# Side-chain preferences of a nanobody against the molybdopterin synthase sulfur carrier subunit

The starting design is a nanobody that lies across a helix and its neighbouring loops on the molybdopterin synthase sulfur carrier subunit from Pseudomonadota. All structures and binding changes described here are computed rather than measured.

Target sequence: MLSLVYFAWVREAIGRDEERIERPAPGTTVAALIAALAARGGAYAEAFGQPDKLRAALDQRFVPLDSPIGEARELAIFPPVTGG

Starting nanobody, numbered sequentially along the chain: QVQLQESGGGLVQPGGSLRLSCAASGFTSNTRAESWVRQAPGEGREWVSSIETKYGITFYAKSVKGRFTIARDNVKNTLYLLMDSLKSDDTAVYYCAKLTLVRGRFEHSWGQGTQVTVSS

Folding the sequences together gives this model.
């Protein structure tokens, strides 16, 4: 199982802070998983509708979206943090 | 423009099986995922299943996992939903969708739906 964790307005839009899914095939990238989530429609389409505006972390390490999920236990998806 | 046409719905007894099809016409090369979503009378749309295009990875809502199978025939350019062990709660209009990436934004194309009724 892979844990998906949502922060900030992503969490608010989806209405949950986490969910668990079956681990995808080896080599599956974060971007591919985001597309699958957006394909659900509704709040997921709104939250993930512009994938280039999202950031990801695998096991609390920031990664590019084209990174494979590999053996990570947790994937966090969130917007960029702006400090000002 | 892509156009989607669902078929295969109908009336079935509880415990029965159906196969839904979604045929795509028109052209797009940037499809990222495909899905089935359903809407029961008086309810909002409920996501059922998705398949991601690049890796062929499938996902299921908890309510259908183990009973429904999403599959794609690339030769026929057709998406399927194989439904087994149907229950009255599965009664709904089923829509297929394609998710495409256009200028950095995901866009959905939806079919018109096919009615599935599970009743004795």

The nanobody's second complementarity-determining region (CDR2) covers the start of the target helix and the preceding loop. Binder Glu52 rests on target Ala32, Tyr55 on Gly27, Thr28 and Ala32, Ile57 on Pro24 and Thr28, and Phe59 on Leu33 and Ala36. In CDR3, Leu99 and Phe106 cover the helix around target Ala35 and Ala38, while Leu101 and Arg105 meet target Pro51 and Gln50, respectively. Ser35 of CDR1 hydrogen-bonds to the backbone of target Ala39. From the framework, Trp47 lies against target Arg40, and Lys65 forms a salt bridge with target Glu22.

Each candidate carries one mutation of the template, meaning the best design so far.

## 1. Arg32Tyr

The Arg32Tyr mutation in CDR1 diminishes predicted binding. Arginine only grazes target Ala35, and tyrosine does the same, so the contacts do not explain the loss. The template keeps Arg32.

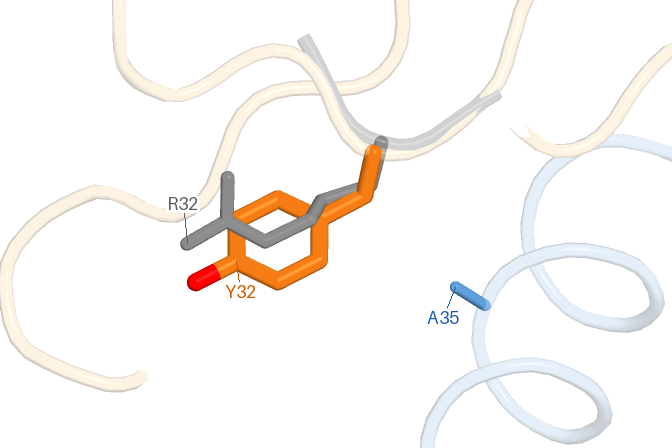
Arg32Tyr beside target Ala35, with the old side chain in gray, the new one in orange and the target in blue. The close-ups each come from a single predicted structure, whose polar contacts are dashed; the description keeps to bonds found in a majority of the models.

## 2. Phe106Leu

Benchmarked against the template, Phe106Leu ranks lower for predicted binding. Leucine keeps this CDR3 position's backbone hydrogen bond to target Gly49 and its packing on Gly49 and Pro51, but loses Ala35 and Ala38. Binder Tyr55 also parts from target Gly27, and Leu99 from Ala35. The smaller side chain seems unable to span helix and loop, and Phe106 stays.

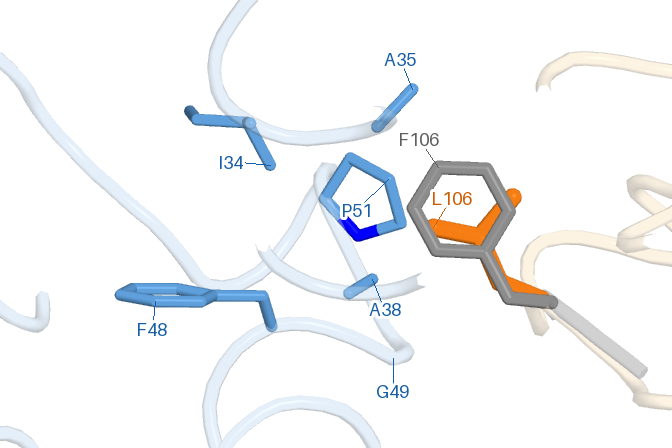
Phe106Leu with target Ile34, Ala35, Ala38, Phe48, Gly49 and Pro51.

## 3. Phe106Met

The Phe106Met candidate's modelled grip on the target is looser than the template's. Methionine retains target Ala35, Gly49 and Pro51, along with the backbone hydrogen bond, but gives up Ala38. A flexible chain probably covers this surface less fully than a flat ring, and the mutation is not kept.

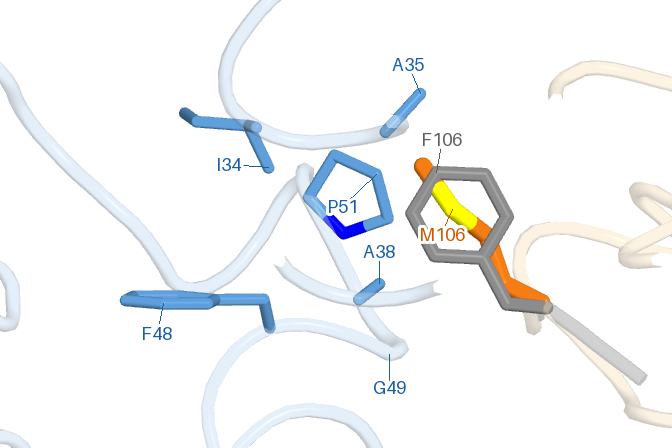
Phe106Met among target Ile34, Ala35, Ala38, Phe48, Gly49 and Pro51.

## 4. Arg32Val

With Arg32Val, computed binding weakens. Valine settles against target Ala35, which arginine only brushes, yet the closer hydrophobic contact brings no net benefit. Arginine may contribute through its charge or its effect on CDR1 shape, and it remains in the template.

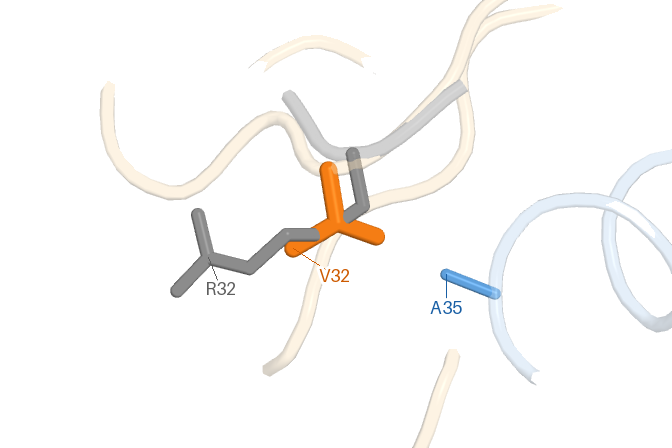
Arg32Val next to target Ala35.

## 5. Leu99Phe

Leu99Phe ranks below the template for predicted binding. Leucine in CDR3 lies across target Ala35, Ala38 and Ala39, whereas phenylalanine reaches only Ala39. New contacts from binder Ile57 to target Ala32 and from Phe59 to Ile21 do not compensate. The ring appears to fit these alanines poorly from this position, and Leu99 is retained.

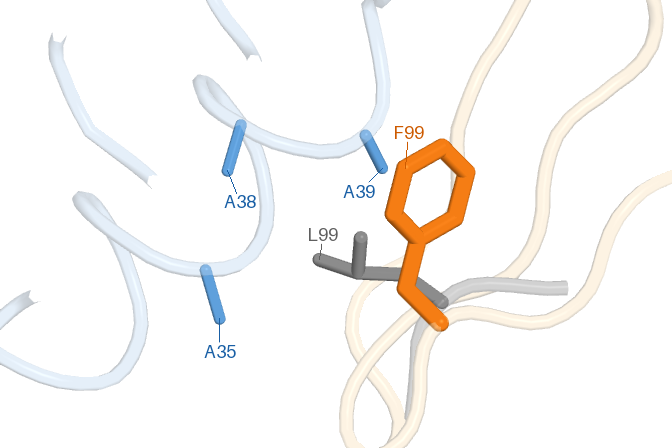
Leu99Phe with target Ala35, Ala38 and Ala39.

## 6. Phe106Asn

The Phe106Asn candidate is expected to hold the target more loosely. Asparagine keeps the contacts with target Gly49 and Pro51 and adds a hydrogen bond to the Phe48 backbone, but leaves Ala35 and Ala38. Elsewhere, binder His108 gains target Ala45 and a hydrogen bond to the Ala38 backbone, Phe59 gains Pro24, and Tyr55 loses Gly27 and Thr28. The new polar bonds apparently cannot replace the lost packing, and the template stands.

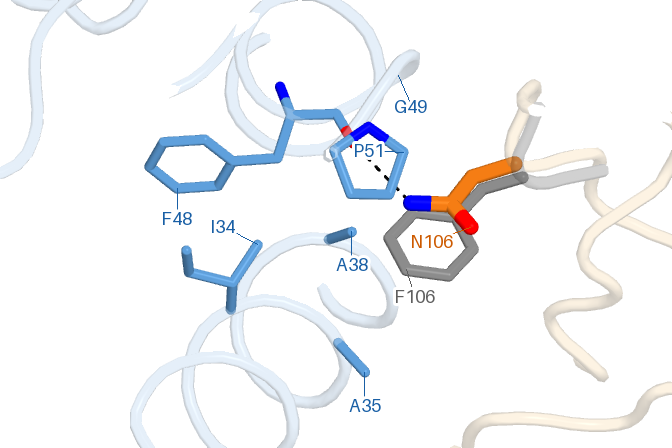
Phe106Asn with target Ile34, Ala35, Ala38, Phe48, Gly49 and Pro51.

## 7. Arg32Gly

Arg32Gly reduces predicted binding and is set aside. Glycine, like arginine, makes only glancing contact with target Ala35. Since aromatic, branched and minimal replacements all fall short, arginine plausibly has a role that direct contacts do not reveal.

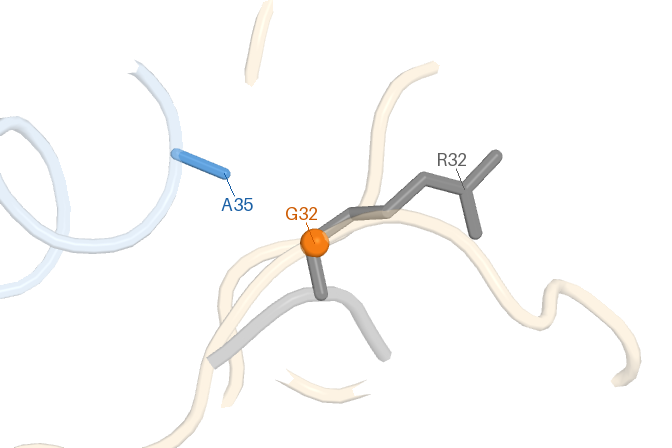
Arg32Gly near target Ala35.

## 8. Tyr55Thr

Compared with the template, Tyr55Thr ranks lower for computed binding. The CDR2 tyrosine lies over target Gly27, Thr28 and Ala32 and hydrogen-bonds to the Gly27 backbone, while threonine makes no lasting contact. Although it also bears a hydroxyl, threonine is probably too short to reach, and Tyr55 stays.

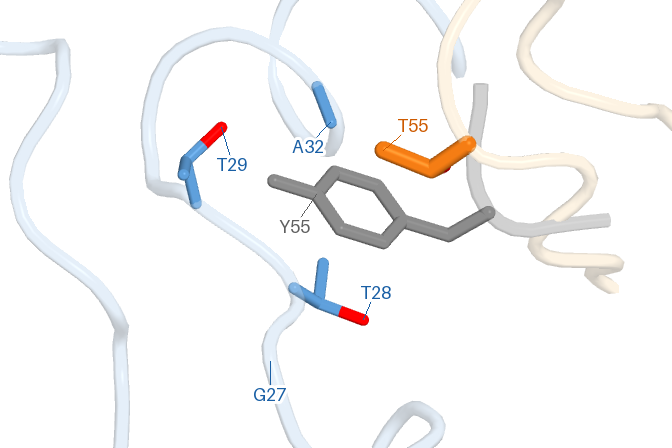
Tyr55Thr with target Gly27, Thr28, Thr29 and Ala32.

## 9. Glu34Asp

The Glu34Asp candidate's predicted grip is tighter than before. Neither residue at this CDR1 position touches the target consistently, so contacts offer no explanation. Shortening the acidic side chain by a methylene may suit the nanobody's own structure. This candidate becomes the template.

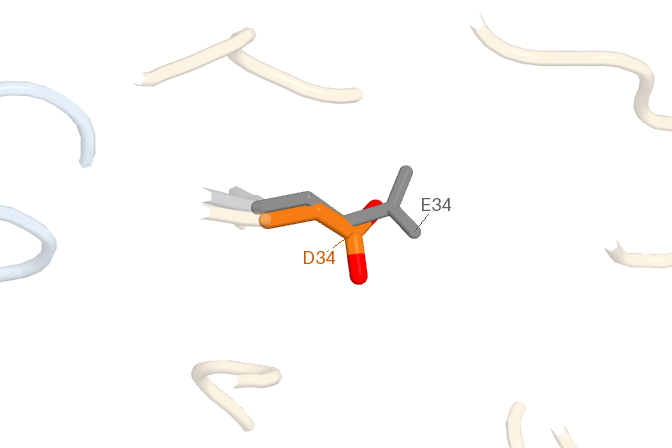
Glu34Asp, with no target residue close enough to be drawn.

## 10. Tyr55Gly

On the Asp34 template, Tyr55Gly diminishes modelled binding. Removing the side chain abolishes the hydrogen bond to target Gly27 and the packing on Gly27, Thr28 and Ala32, and binder Ile57 loses target Pro24. The ring may therefore help position its CDR2 neighbour. The template is unchanged.

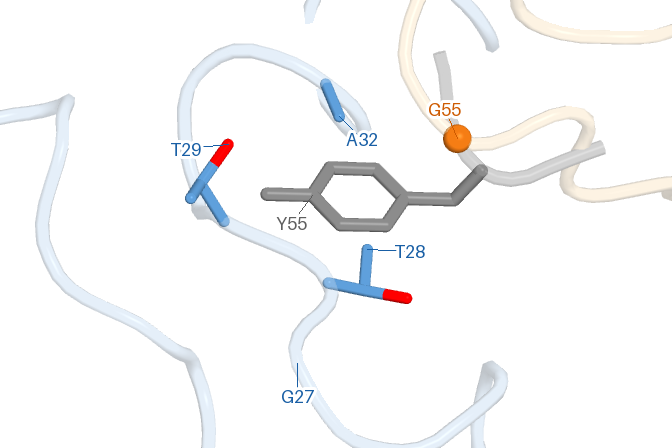
Tyr55Gly beside target Gly27, Thr28, Thr29 and Ala32.

## 11. His108Phe

His108Phe ranks above the template for predicted binding. Histidine in CDR3 only skims target Ala38, Ala39, Gly41 and Ala45, whereas phenylalanine sits against Ala39, Gly41 and Ala45. A larger, nonpolar ring plausibly suits these residues, which offer no polar side chains. Binder Ile57 also exchanges target Pro24 for Ala32, Leu33 and Ala36. Phe108 joins Asp34 in the template.

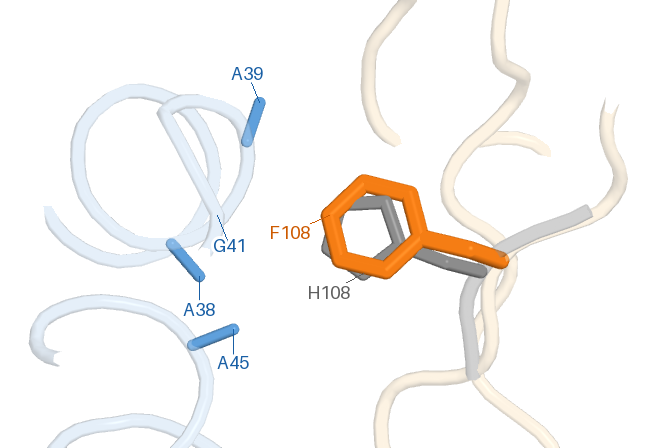
His108Phe with target Ala38, Ala39, Gly41 and Ala45.

## 12. Phe106Tyr

With Phe106Tyr, the computed grip is about as tight as before. Both rings contact target Ala35, Ala38, Phe48, Gly49 and Pro51, and the backbone hydrogen bond to Gly49 persists. Set beside leucine, methionine and asparagine, this suggests that the aromatic ring matters and an added hydroxyl is merely tolerated. The template keeps Phe106.

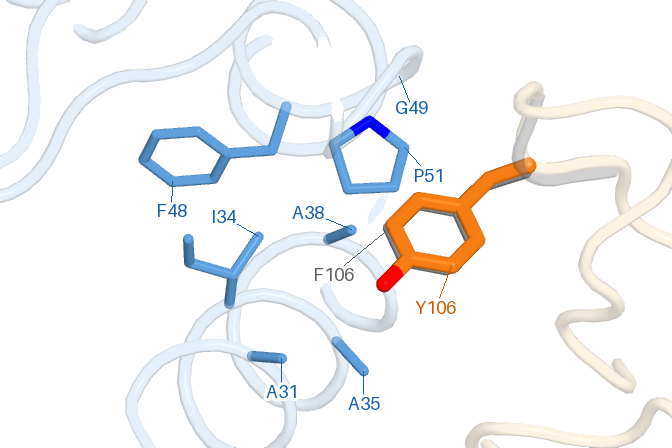
Phe106Tyr with target Ala31, Ile34, Ala35, Ala38, Phe48, Gly49 and Pro51.

## 13. Tyr55Gly

Repeated on the template that carries Phe108, Tyr55Gly greatly diminishes predicted binding. The position again loses target Gly27, Thr28 and Ala32. Binder Ile57 now loses target Ala36, while Lys65 gains packing on Glu22. The larger penalty suggests that this template depends more on the ring at position 55, which is retained.

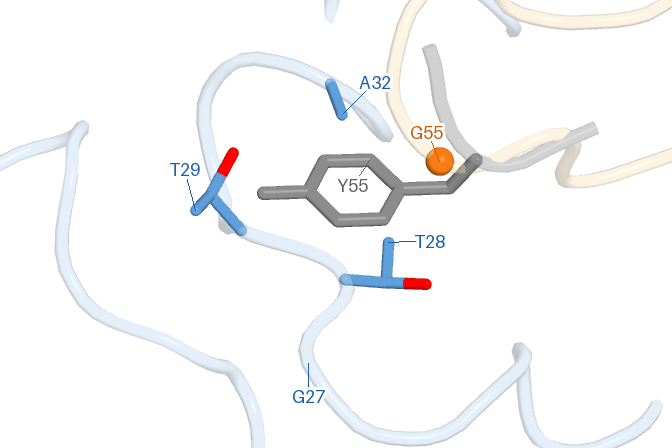
Tyr55Gly with target Gly27, Thr28, Thr29 and Ala32.

## 14. Tyr55Val

Tyr55Val ranks far below the template for modelled binding and is discarded. Valine sustains none of tyrosine's contacts. In addition, binder Glu52 separates from target Ala36, and Ile57 from Ala32 and Leu33. Hydrophobic character alone seems insufficient to hold CDR2 against the helix.

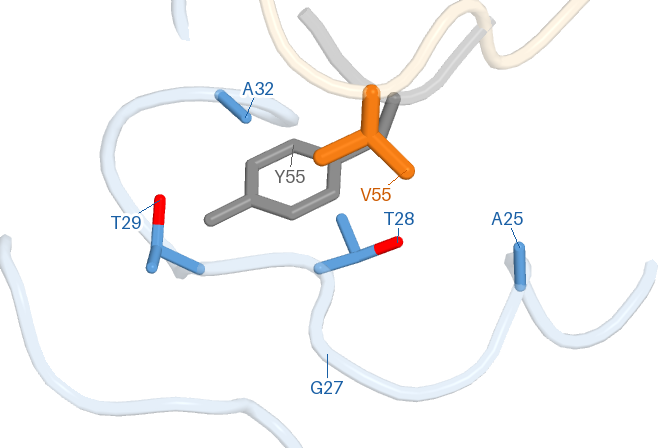
Tyr55Val with target Ala25, Gly27, Thr28, Thr29 and Ala32.

## 15. Phe59Ile

The Phe59Ile candidate's expected grip is essentially no tighter or looser than the template's. By now the CDR2 phenylalanine touches target Ile21, Leu33, Ala36, Leu37 and Arg40, of which isoleucine keeps only Ala36 and Arg40. The ring's wider reach may thus add little, though Phe59 stays in the template.

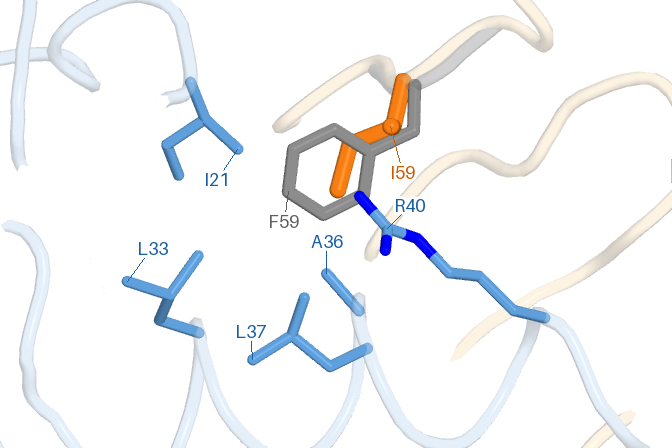
Phe59Ile with target Ile21, Leu33, Ala36, Leu37 and Arg40.

## 16. Thr58Ile

The Thr58Ile mutation enhances predicted binding. Neither side chain has a persistent contact with the target, leaving the gain unexplained at the interface. Lying between binder Ile57 and Phe59, isoleucine might steady this stretch of CDR2. It is carried into the template.

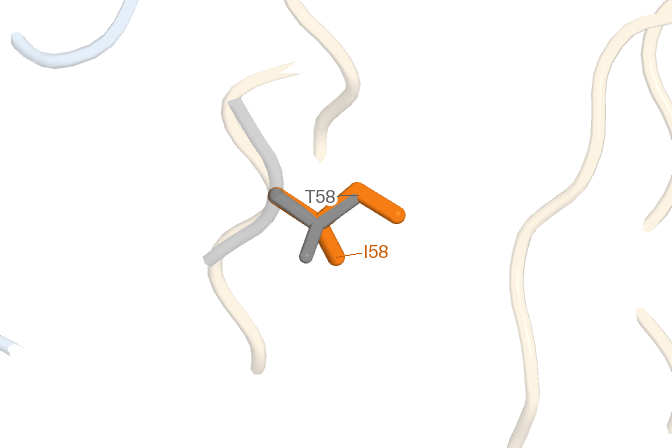
Thr58Ile, with no target residue near enough to be shown.

## 17. Tyr55Leu

Against the Ile58 template, Tyr55Leu ranks far lower for computed binding. Tyrosine here covers target Gly27, Thr28, Thr29 and Ala32, but leucine keeps only Thr28 and lacks the hydrogen bond to Gly27. Binder Glu52 loses target Ala36, and Ile57 loses Leu33 and Ala36. A branched chain probably cannot lie along the loop as a ring does, and Tyr55 remains.

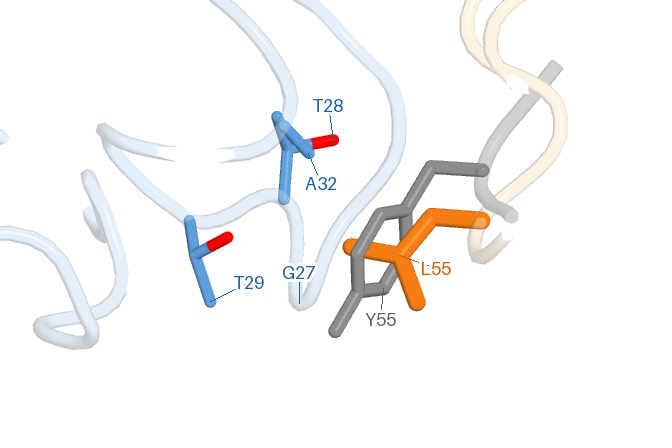
Tyr55Leu with target Gly27, Thr28, Thr29 and Ala32.

## 18. Tyr55Phe

The Tyr55Phe candidate is predicted to grip about as firmly as the template. Phenylalanine loses the hydrogen bond to target Gly27 but preserves the packing on Gly27, Thr28, Thr29 and Ala32. Together with the other replacements here, this implies that the ring matters more than the hydroxyl. The template keeps Tyr55.

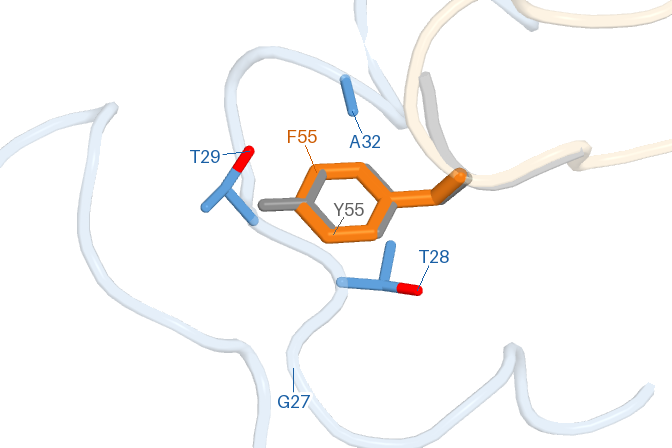
Tyr55Phe beside target Gly27, Thr28, Thr29 and Ala32.

## The final design and the target's preferences

The best design is candidate 16, which combines Glu34Asp, Thr58Ile and His108Phe. It ranks far above the start for predicted binding, and its interface is modelled with confidence.

Final sequence: QVQLQESGGGLVQPGGSLRLSCAASGFTSNTRADSWVRQAPGEGREWVSSIETKYGIIFYAKSVKGRFTIARDNVKNTLYLLMDSLKSDDTAVYYCAKLTLVRGRFEFSWGQGTQVTVSS

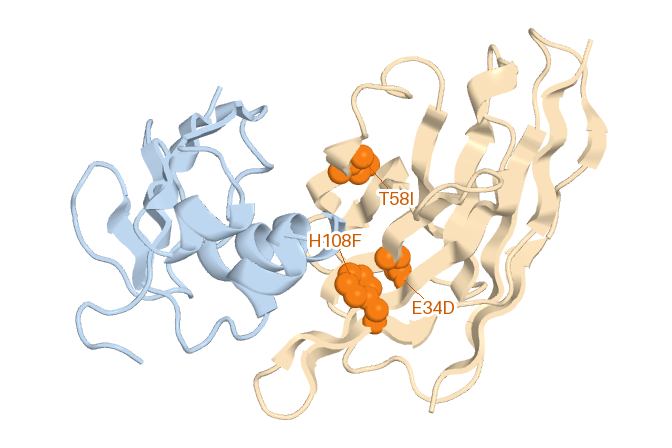
The final complex, with the target in pale blue, the binder in pale orange and the side chains that differ from the start as orange spheres.

The predictions favor aromatic rings laid against the target's alanine-rich helix and adjoining loops. Binder position 55 takes tyrosine or phenylalanine over target Gly27 to Thr29 and Ala32. Position 106 takes either ring to bridge target Ala35 and Ala38 to Gly49 and Pro51, and position 108 does better with phenylalanine than histidine against target Ala39 and Gly41. The preference for rings is local, since binder position 99 favors leucine over phenylalanine and position 59 accepts isoleucine about as well as phenylalanine.

Among binder residues with little or no target contact, the predictions favor Arg32, Asp34 and Ile58, for reasons that remain uncertain. They disfavor aliphatic or small polar replacements at position 106, even when these add hydrogen bonds, and above all the loss of the ring at position 55.